Designing a minibinder against a metal-sulfur cluster assembly factor

Our target is a bacterial metal-sulfur cluster assembly factor. Its site spans loops and helices, with hydrophobic side chains lying between an acidic patch and a basic one.

Here is the target: MPMNEEQIMTALEEVIDPEIGINIVDLGLVYGIEDKGNGNVVVEMTLTIPECPLVDQIVADVKKAAESVEEIEQAEVKLVFEPKWTPALISDDAREQIRARQMSAT

And here is our starting binder, 81 residues with three helices: MNSSRFLSLEELEEFLDEIYEEFGEDAYEALAHLVKKLKEALDDDDDDDDDDDEELEEIMEELELFAFIFRKKLEVLRRRR

Predicted structure:
Amino acid sequence: MPMNEEQIMTALEEVIDPEIGINIVDLGLVYGIEDKGNGNVVVEMTLTIPECPLVDQIVADVKKAAESVEEIEQAEVKLVFEPKWTPALISDDAREQIRARQMSAT
Amino acid sequence: MNSSRFLSLEELEEFLDEIYEEFGEDAYEALAHLVKKLKEALDDDDDDDDDDDEELEEIMEELELFAFIFRKKLEVLRRRR
């Protein structure tokens, strides 16, 4: 039962953290995608801050994005806090975006 | 100074205090972990010359990224109040 993780991750790249303005995949917030079979998946993800007031919005956006993939019937979002998110998980592309914003934001 | 970077441990400790007050203990611990790694890198004996420079640069980059993230989170939090 092959899951198309690439299509799901591409859909998740459209989910933007509204506080940061960078997509959740580039922020390193998606830890993995578990194929439960029969078009059911679990998106395992974390948060940059464990106590985020916008968590419900982000979870809803992730669920909607994953379910937009043709082969997916239902997606669940599993929030995990181990391993702890660290800045080391941020992609090289996002790191360059952040550095450019800091240099020009003075 | 070219940007809003941290230049001193005192500035980092003030930032840690701000994070603790606004987001609580869990967010504080994430940043405090990076500060602990920085202090260990600065106190290390000179056993490995090449690894010290590379490790310190990585820690500083992580701190700058962390600072960017938390400043954005603080901005949004204060706006929603």
């Amino acid at each position: 039962m092959p899951m198309n993780e690439e299509q799901i991750m591409t859909a998740l790249e459209e989910v933007i953290d509204p506080e940061i303005g960078i997509n959740i995949v580039d922020l390193g917030l998606v830890y993995g995608i578990e194929d439960k079979g029969n078009g059911n998946v679990v998106v395992e993800m974390t948060l940059t801050i464990p106590e985020c007031p916008l968590v419900d919005q982000i979870v809803a956006d992730v669920k909607k994005a994953a379910e937009s993939v043709e082969e997916i019937e239902q997606a669940e979002v599993k929030l995990v806090f181990e391993p702890k998110w660290t800045p080391a998980l941020i992609s090289d592309d996002a790191r360059e975006q952040i550095r450019a914003r800091q240099m020009s934001a003075t | 100074m070219n940007s809003s970077r941290f230049l001193s441990l005192e500035e980092l400790e003030e930032f840690l205090d701000e994070i603790y007050e606004e987001f609580g203990e869990d967010a504080y611990e994430a940043l405090a972990h990076l500060v602990k790694k920085l202090k260990e890198a600065l106190d290390d004996d000179d056993d490995d010359d090449d690894d010290d420079d590379e490790e310190l640069e990585e820690i500083m980059e992580e701190l700058e990224l962390f600072a960017f993230i938390f400043r954005k989170k603080l901005e949004v939090l204060r706006r929603r109040r």

Nobody has measured binding here; every structure and outcome is a computed prediction. Each mutant is built on the best design so far, the incumbent, and compared with it. Substituted positions always belong to the binder, and the residues they touch belong to the target.

We begin with L to D at position 65, F to L at 66 and K to R at 73. L65 rests on R95 and I98, F66 on P87, and K73 pairs with D17 and E19. Once these are introduced, the binder is predicted to become weaker. It has no reliable placement, perhaps because aspartate suits a hydrophobic contact poorly.

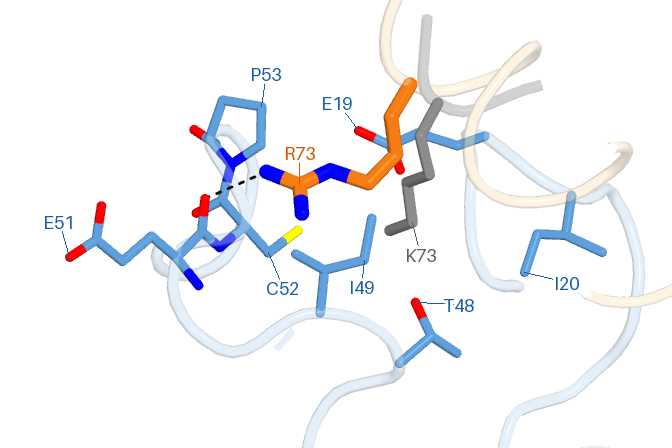
K to R at 73, old side chain gray and new orange, with target E19, I20 and T48 in blue. Here and below, any dashes link polar atoms that lie close in one sampled model; the description keeps to bonds found in a majority of the models.

Next come F to Y at position 23, F to I at 68 and K to M at 72. F23 touches I49, F68 touches I98 and R101, and K72 touches I20. Predicted affinity stays about level with the incumbent, which we keep. The replacements still reach I49, I98 and I20, which may explain the tolerance.

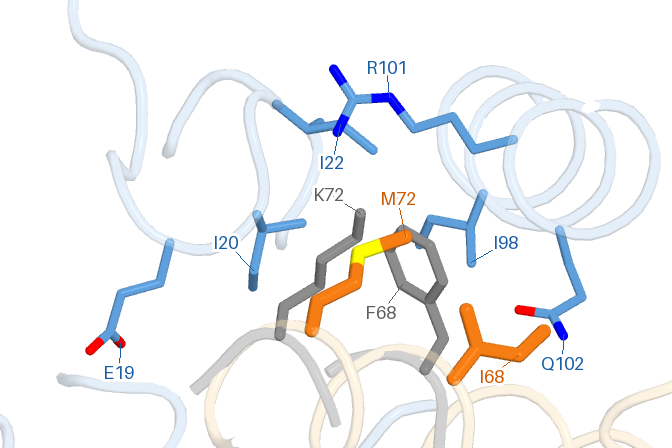
F to I at 68 and K to M at 72, with target I20, I98 and R101.

Now take L to I at position 34, E to M at 61 and I to L at 69. L34 grazes P87, E61 forms a salt bridge with R99, and I69 nestles against I20, T48 and W85. When these go in, the modelled complex is weaker. Its geometry is uncertain; the lost charge or the altered branching at 69 could be responsible.

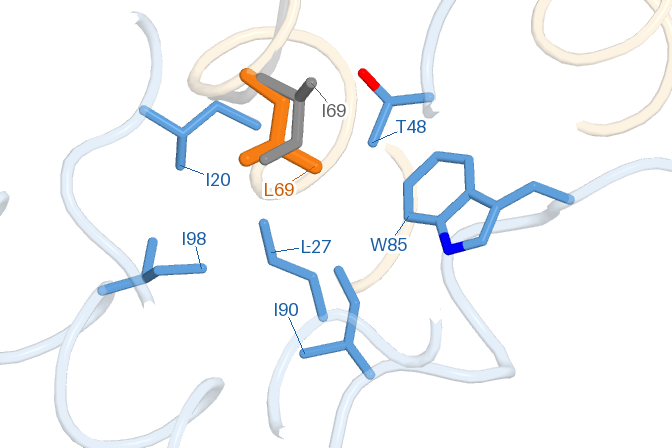
I to L at 69, with target I20, T48 and W85.

Consider E to M at position 64, F to Y at 68 and V to G at 76. E64 has a backbone hydrogen bond with Q102, F68 lies on I98 and R101, and V76 on E19. Here's my read on the prediction: probably a gain in affinity, so all three carry forward. Y68 keeps the ring's packing, reaches Q102 and hydrogen bonds to R101. That plausibly outweighs the fainter contacts at 64 and 76, though nothing isolates it.

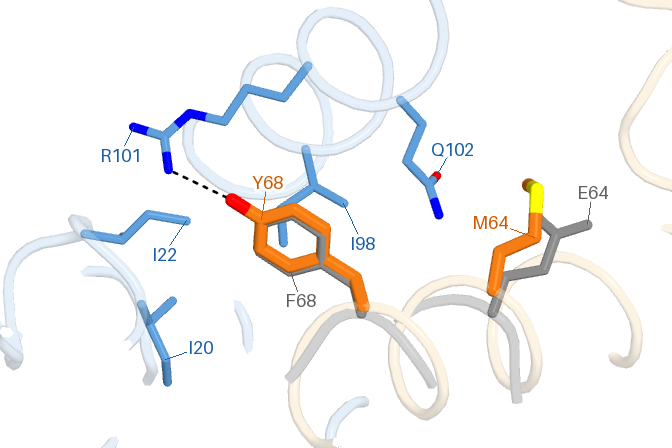
F to Y at 68 and E to M at 64, with target I98, R101 and Q102.

The next mutant has A to H at position 30, E to N at 62 and K to R at 73. A30 has no steady partner, E62 brushes A88, and K73 bridges D17 and E19. Should we make these, recognition is expected to continue much as before. H30 meets W85, N62 meets P87 and R73 adds a hydrogen bond to T48, yet the extra contacts bring no evident benefit.

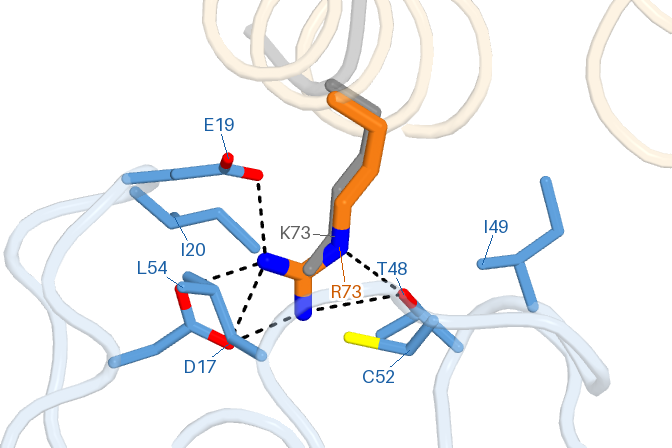
K to R at 73, with target D17, E19 and T48.

K to R at position 73 returns, with F to L at 23 and K to V at 72. The old residues touch the acidic pair, I49 and I20, respectively. With these in place, the modelled binder is neither tighter nor weaker. R73 again bonds to T48 and V72 keeps I20, but L23 only skims I49, so gains and losses may cancel.

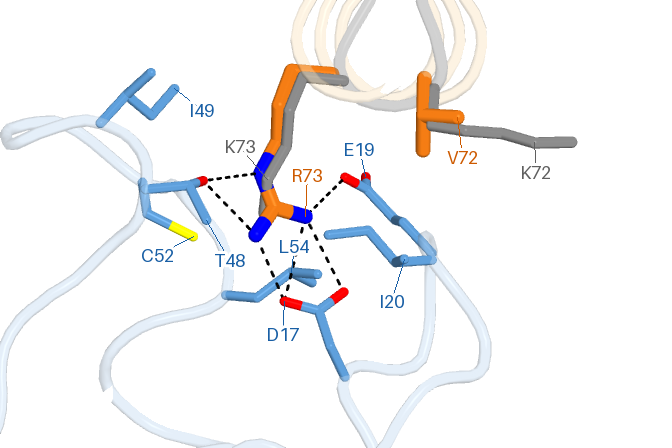
K to R at 73 and K to V at 72, with target D17, E19 and I20.

Then we have E to M at position 29, I to L at 69 and F to E at 70. E29 has no stable contact now, I69 sits among I20, T48, W85 and I90, and F70 covers I49. Predicted affinity declines from the incumbent's. No dependable arrangement emerges; I suspect the charge beside hydrophobic I49, or again leucine at 69.

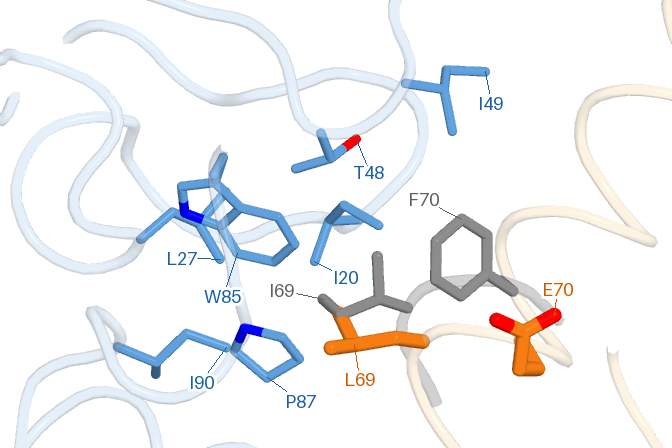
I to L at 69 and F to E at 70, with target I20, I49 and W85.

Try E to N at position 62, F to L at 70 and K to R at 73, where the old residues brush A88, cover I49 and bridge the acidic pair. When these are introduced, the computed complex is tighter, and this becomes the incumbent. N62 lies on P87, while L70 hardly reaches I49. R73 keeps both salt bridges and adds I49 and T48, as arginine's broad, hydrogen-donating tip allows. Since N62 and R73 appeared together earlier without benefit, the combination seems to matter.

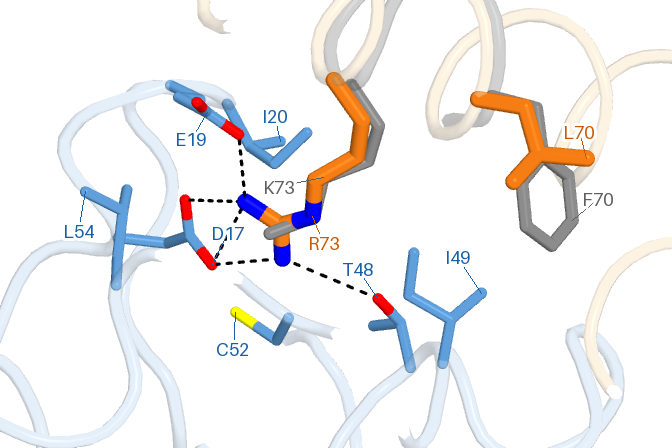
K to R at 73 and F to L at 70, with target D17, E19 and I49.

Now come E to Q at position 61, R to N at 73 and R to F at 80. All three originals form salt bridges: E61 with R95 and R99, R73 with D17 and E19, and R80 with E19. Should these be made, predicted recognition deteriorates sharply. The binder finds no convincing position, probably because it loses charge pairing at both patches.

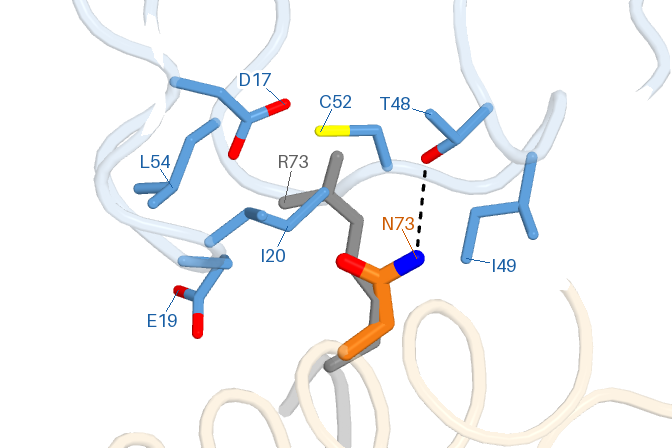
R to N at 73, with target D17, E19 and T48.

Here we combine F to L at position 23, which touches I49, and A to H at 30, which lacks a partner. Once both are in, the binder is predicted to become tighter, and we keep them. L23 holds I49, and H30 lies against K84, W85 and T86. The larger side chain plausibly extends the interface, although each substitution appeared before in a neutral mutant.

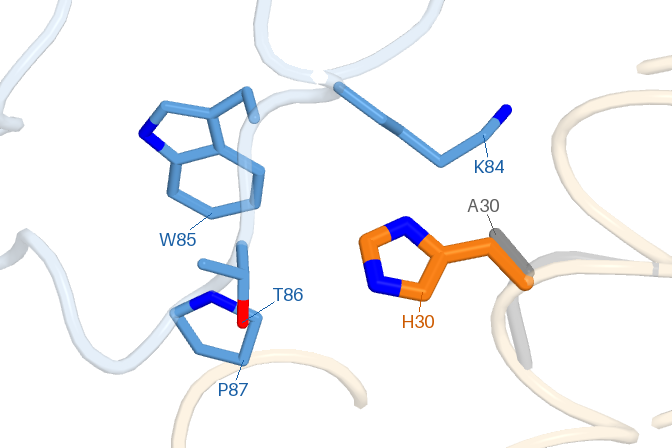
A to H at 30, with target K84, W85 and T86.

Next are F to V at position 66, K to G at 72 and R to K at 73. F66 touches I49, W85 and P87, K72 touches I20, and R73 engages the acidic pair, I20, I49 and T48. Computed affinity falls below the incumbent's. V66 retains only P87, G72 loses I20, and K73 keeps its salt bridges but loses T48 and I49. Thinner packing is a likely cause.

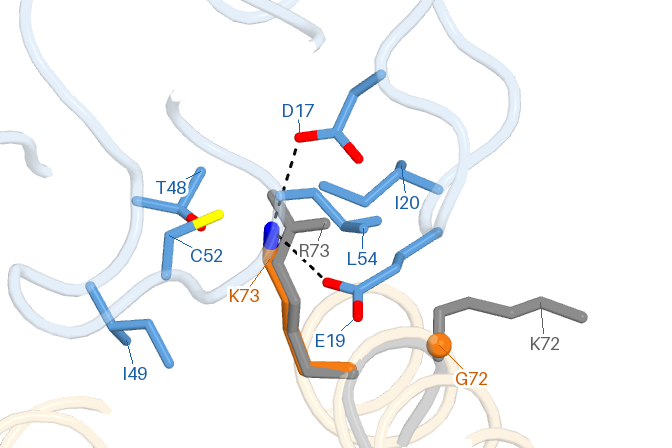
R to K at 73 and K to G at 72, with target E19, I20 and T48.

Take L to H at position 23 and D to L at 26. L23 touches I49, while D26 rests on P50 and has a backbone hydrogen bond with E51, despite their like charges. With these introduced, the modelled complex is far weaker. Both newcomers make only glancing contacts, and binder A27 and F66 lose I49, suggesting a loosened hold on this loop.

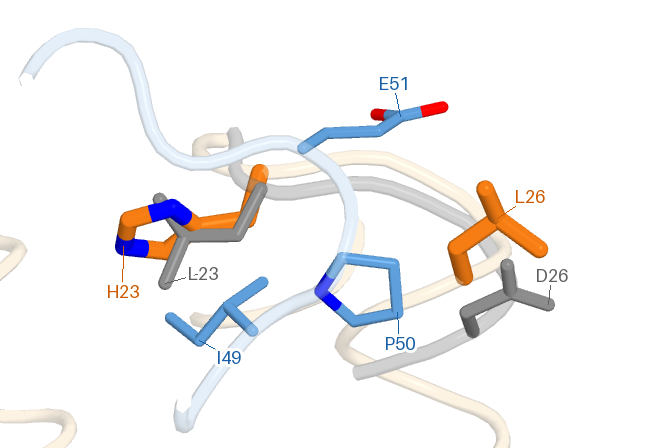
D to L at 26 and L to H at 23, with target I49, P50 and E51.

Another mutant brings E to H at position 25, R to W at 73 and R to K at 80. E25 grazes E51, R73 pairs with D17 and E19, and R80 with E19. My read on this prediction is probably a large loss in affinity. W73 spreads over I49, C52, P53 and L54, but both arginines' salt bridges vanish. Added bulk apparently cannot replace them.

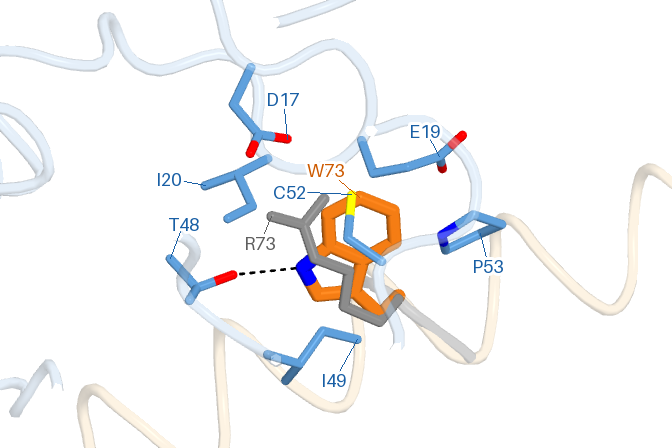
R to W at 73, with target D17, E19, I49 and C52.

We move to A to P at position 27, E to D at 61 and K to V at 72. A27 touches I49, E61 bridges R95 and R99, and K72 touches I20. Should we make these, predicted recognition is essentially unaltered, and the incumbent stays. All those contacts survive, so charge may matter more than length at 61.

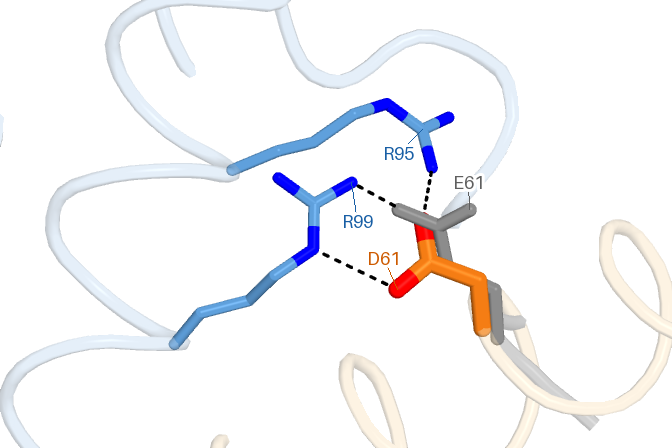
E to D at 61, with target R95 and R99.

Now consider A to E at position 27, E to K at 61 and G to M at 76. The originals touch I49, bridge the two arginines and skim E19, respectively. Once these are introduced, the binder is predicted to become much weaker. It cannot be placed reliably. Lysine facing two arginines suggests repulsion, though the other substitutions may contribute.

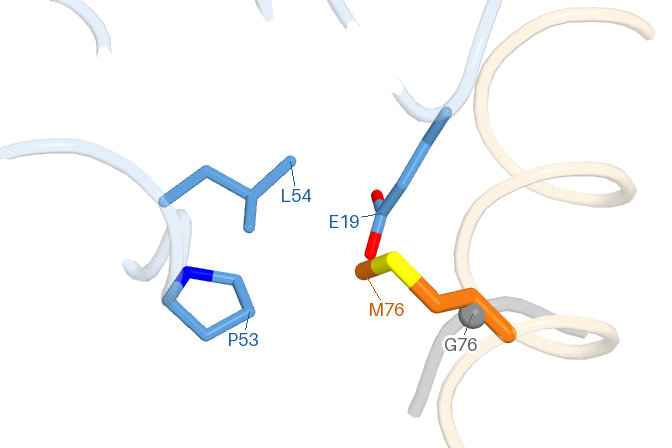
G to M at 76, laid onto the incumbent's pose, with target E19, P53 and L54.

Then come D to N at position 26, L to I at 65 and K to D at 72. D26 meets P50 and E51, L65 fits among P87, I90, R95 and I98, and K72 meets I20. Expected affinity drops far below the incumbent's. N26 keeps its partners, but I65 loses P87 and I90, and D72 pairs with R101 as binder Y68 lets go of it. Either disruption could outweigh the new salt bridge.

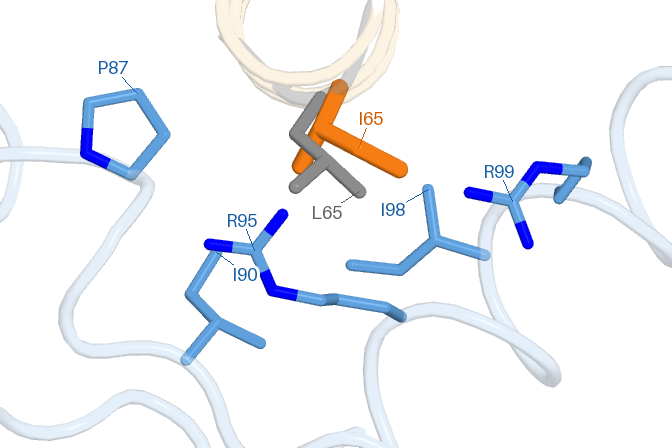
L to I at 65, with target P87, I90, R95 and I98.

Look at L to D at position 9, F to L at 66 and L to A at 77. L9 has no steady target contact, F66 touches I49, W85 and P87, and L77 brushes E19. When these go in, the predicted complex is tighter, so we carry them forward. D9 has no partner either, and L66 and A77 touch only lightly, so the contacts don't explain this gain.

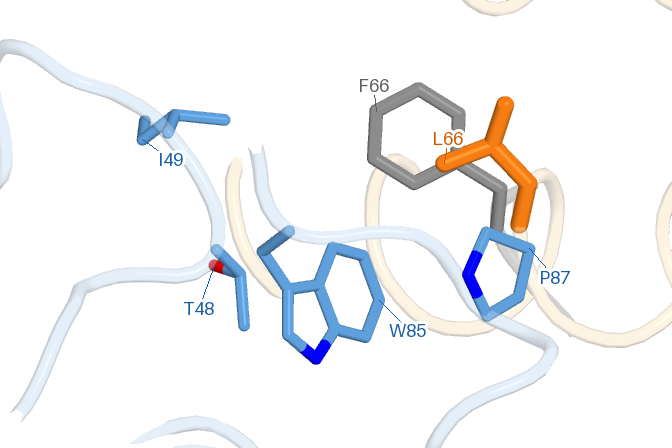
F to L at 66, with target I49, W85 and P87.

Now take L to M at position 34, D to S at 49 and L to F at 66. L34 grazes P87, the binder's loop residue D49 has no partner, and L66 skims W85 and P87. Here's my read: probably no real difference in predicted affinity. M34 settles onto P87 and F66 onto W85 and P87, suggesting that closer packing here adds little.

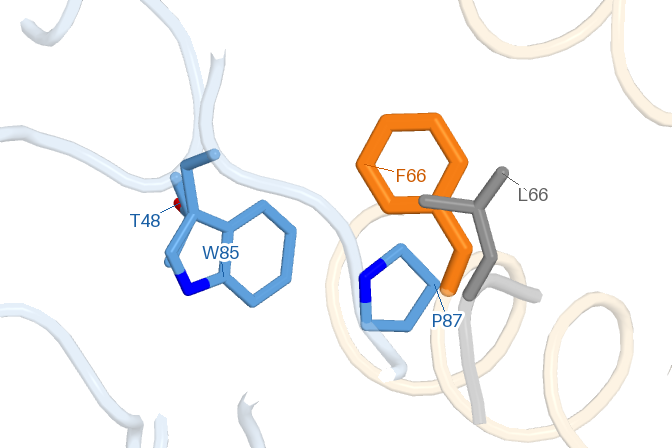
L to F at 66, with target T48, W85 and P87.

The best design is therefore the incumbent that acquired D9, L66 and A77, and it is predicted to bind far better than the start: MNSSRFLSDEELEEFLDEIYEELGEDAYEHLAHLVKKLKEALDDDDDDDDDDDEELEEIMENLMLLAYILRKRLEGARRRR

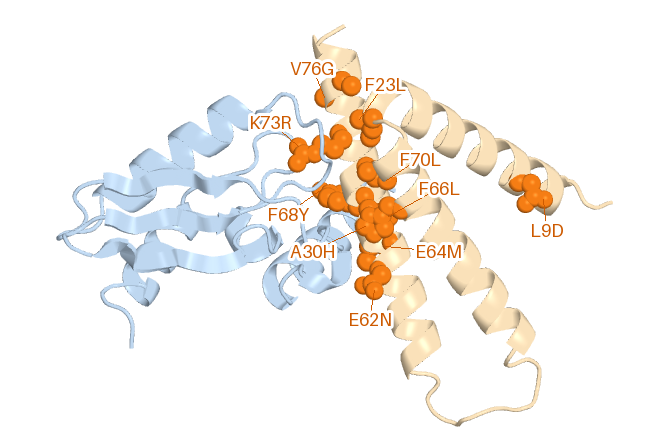
The final complex, target pale blue and binder pale orange, with side chains that differ from the start as orange spheres.

So what does this target want? Substitutions came in groups, so these lessons are inferences. The predictions favor a third helix with arginine at 73 for target D17, E19 and T48, and an acid at 61 for target R95 and R99. Between them, they favor leucine at 65 and isoleucine at 69 on the hydrophobic surface, with tyrosine at 68 reaching target R101. Support comes from a hydrophobic residue at 23, aspartate at 26 and histidine at 30, while 66 accepts leucine or phenylalanine, and 72 accepts lysine, methionine or valine. They argue against removing or reversing the paired charges, putting acids at hydrophobic contacts, and treating leucine and isoleucine as interchangeable at 65 and 69.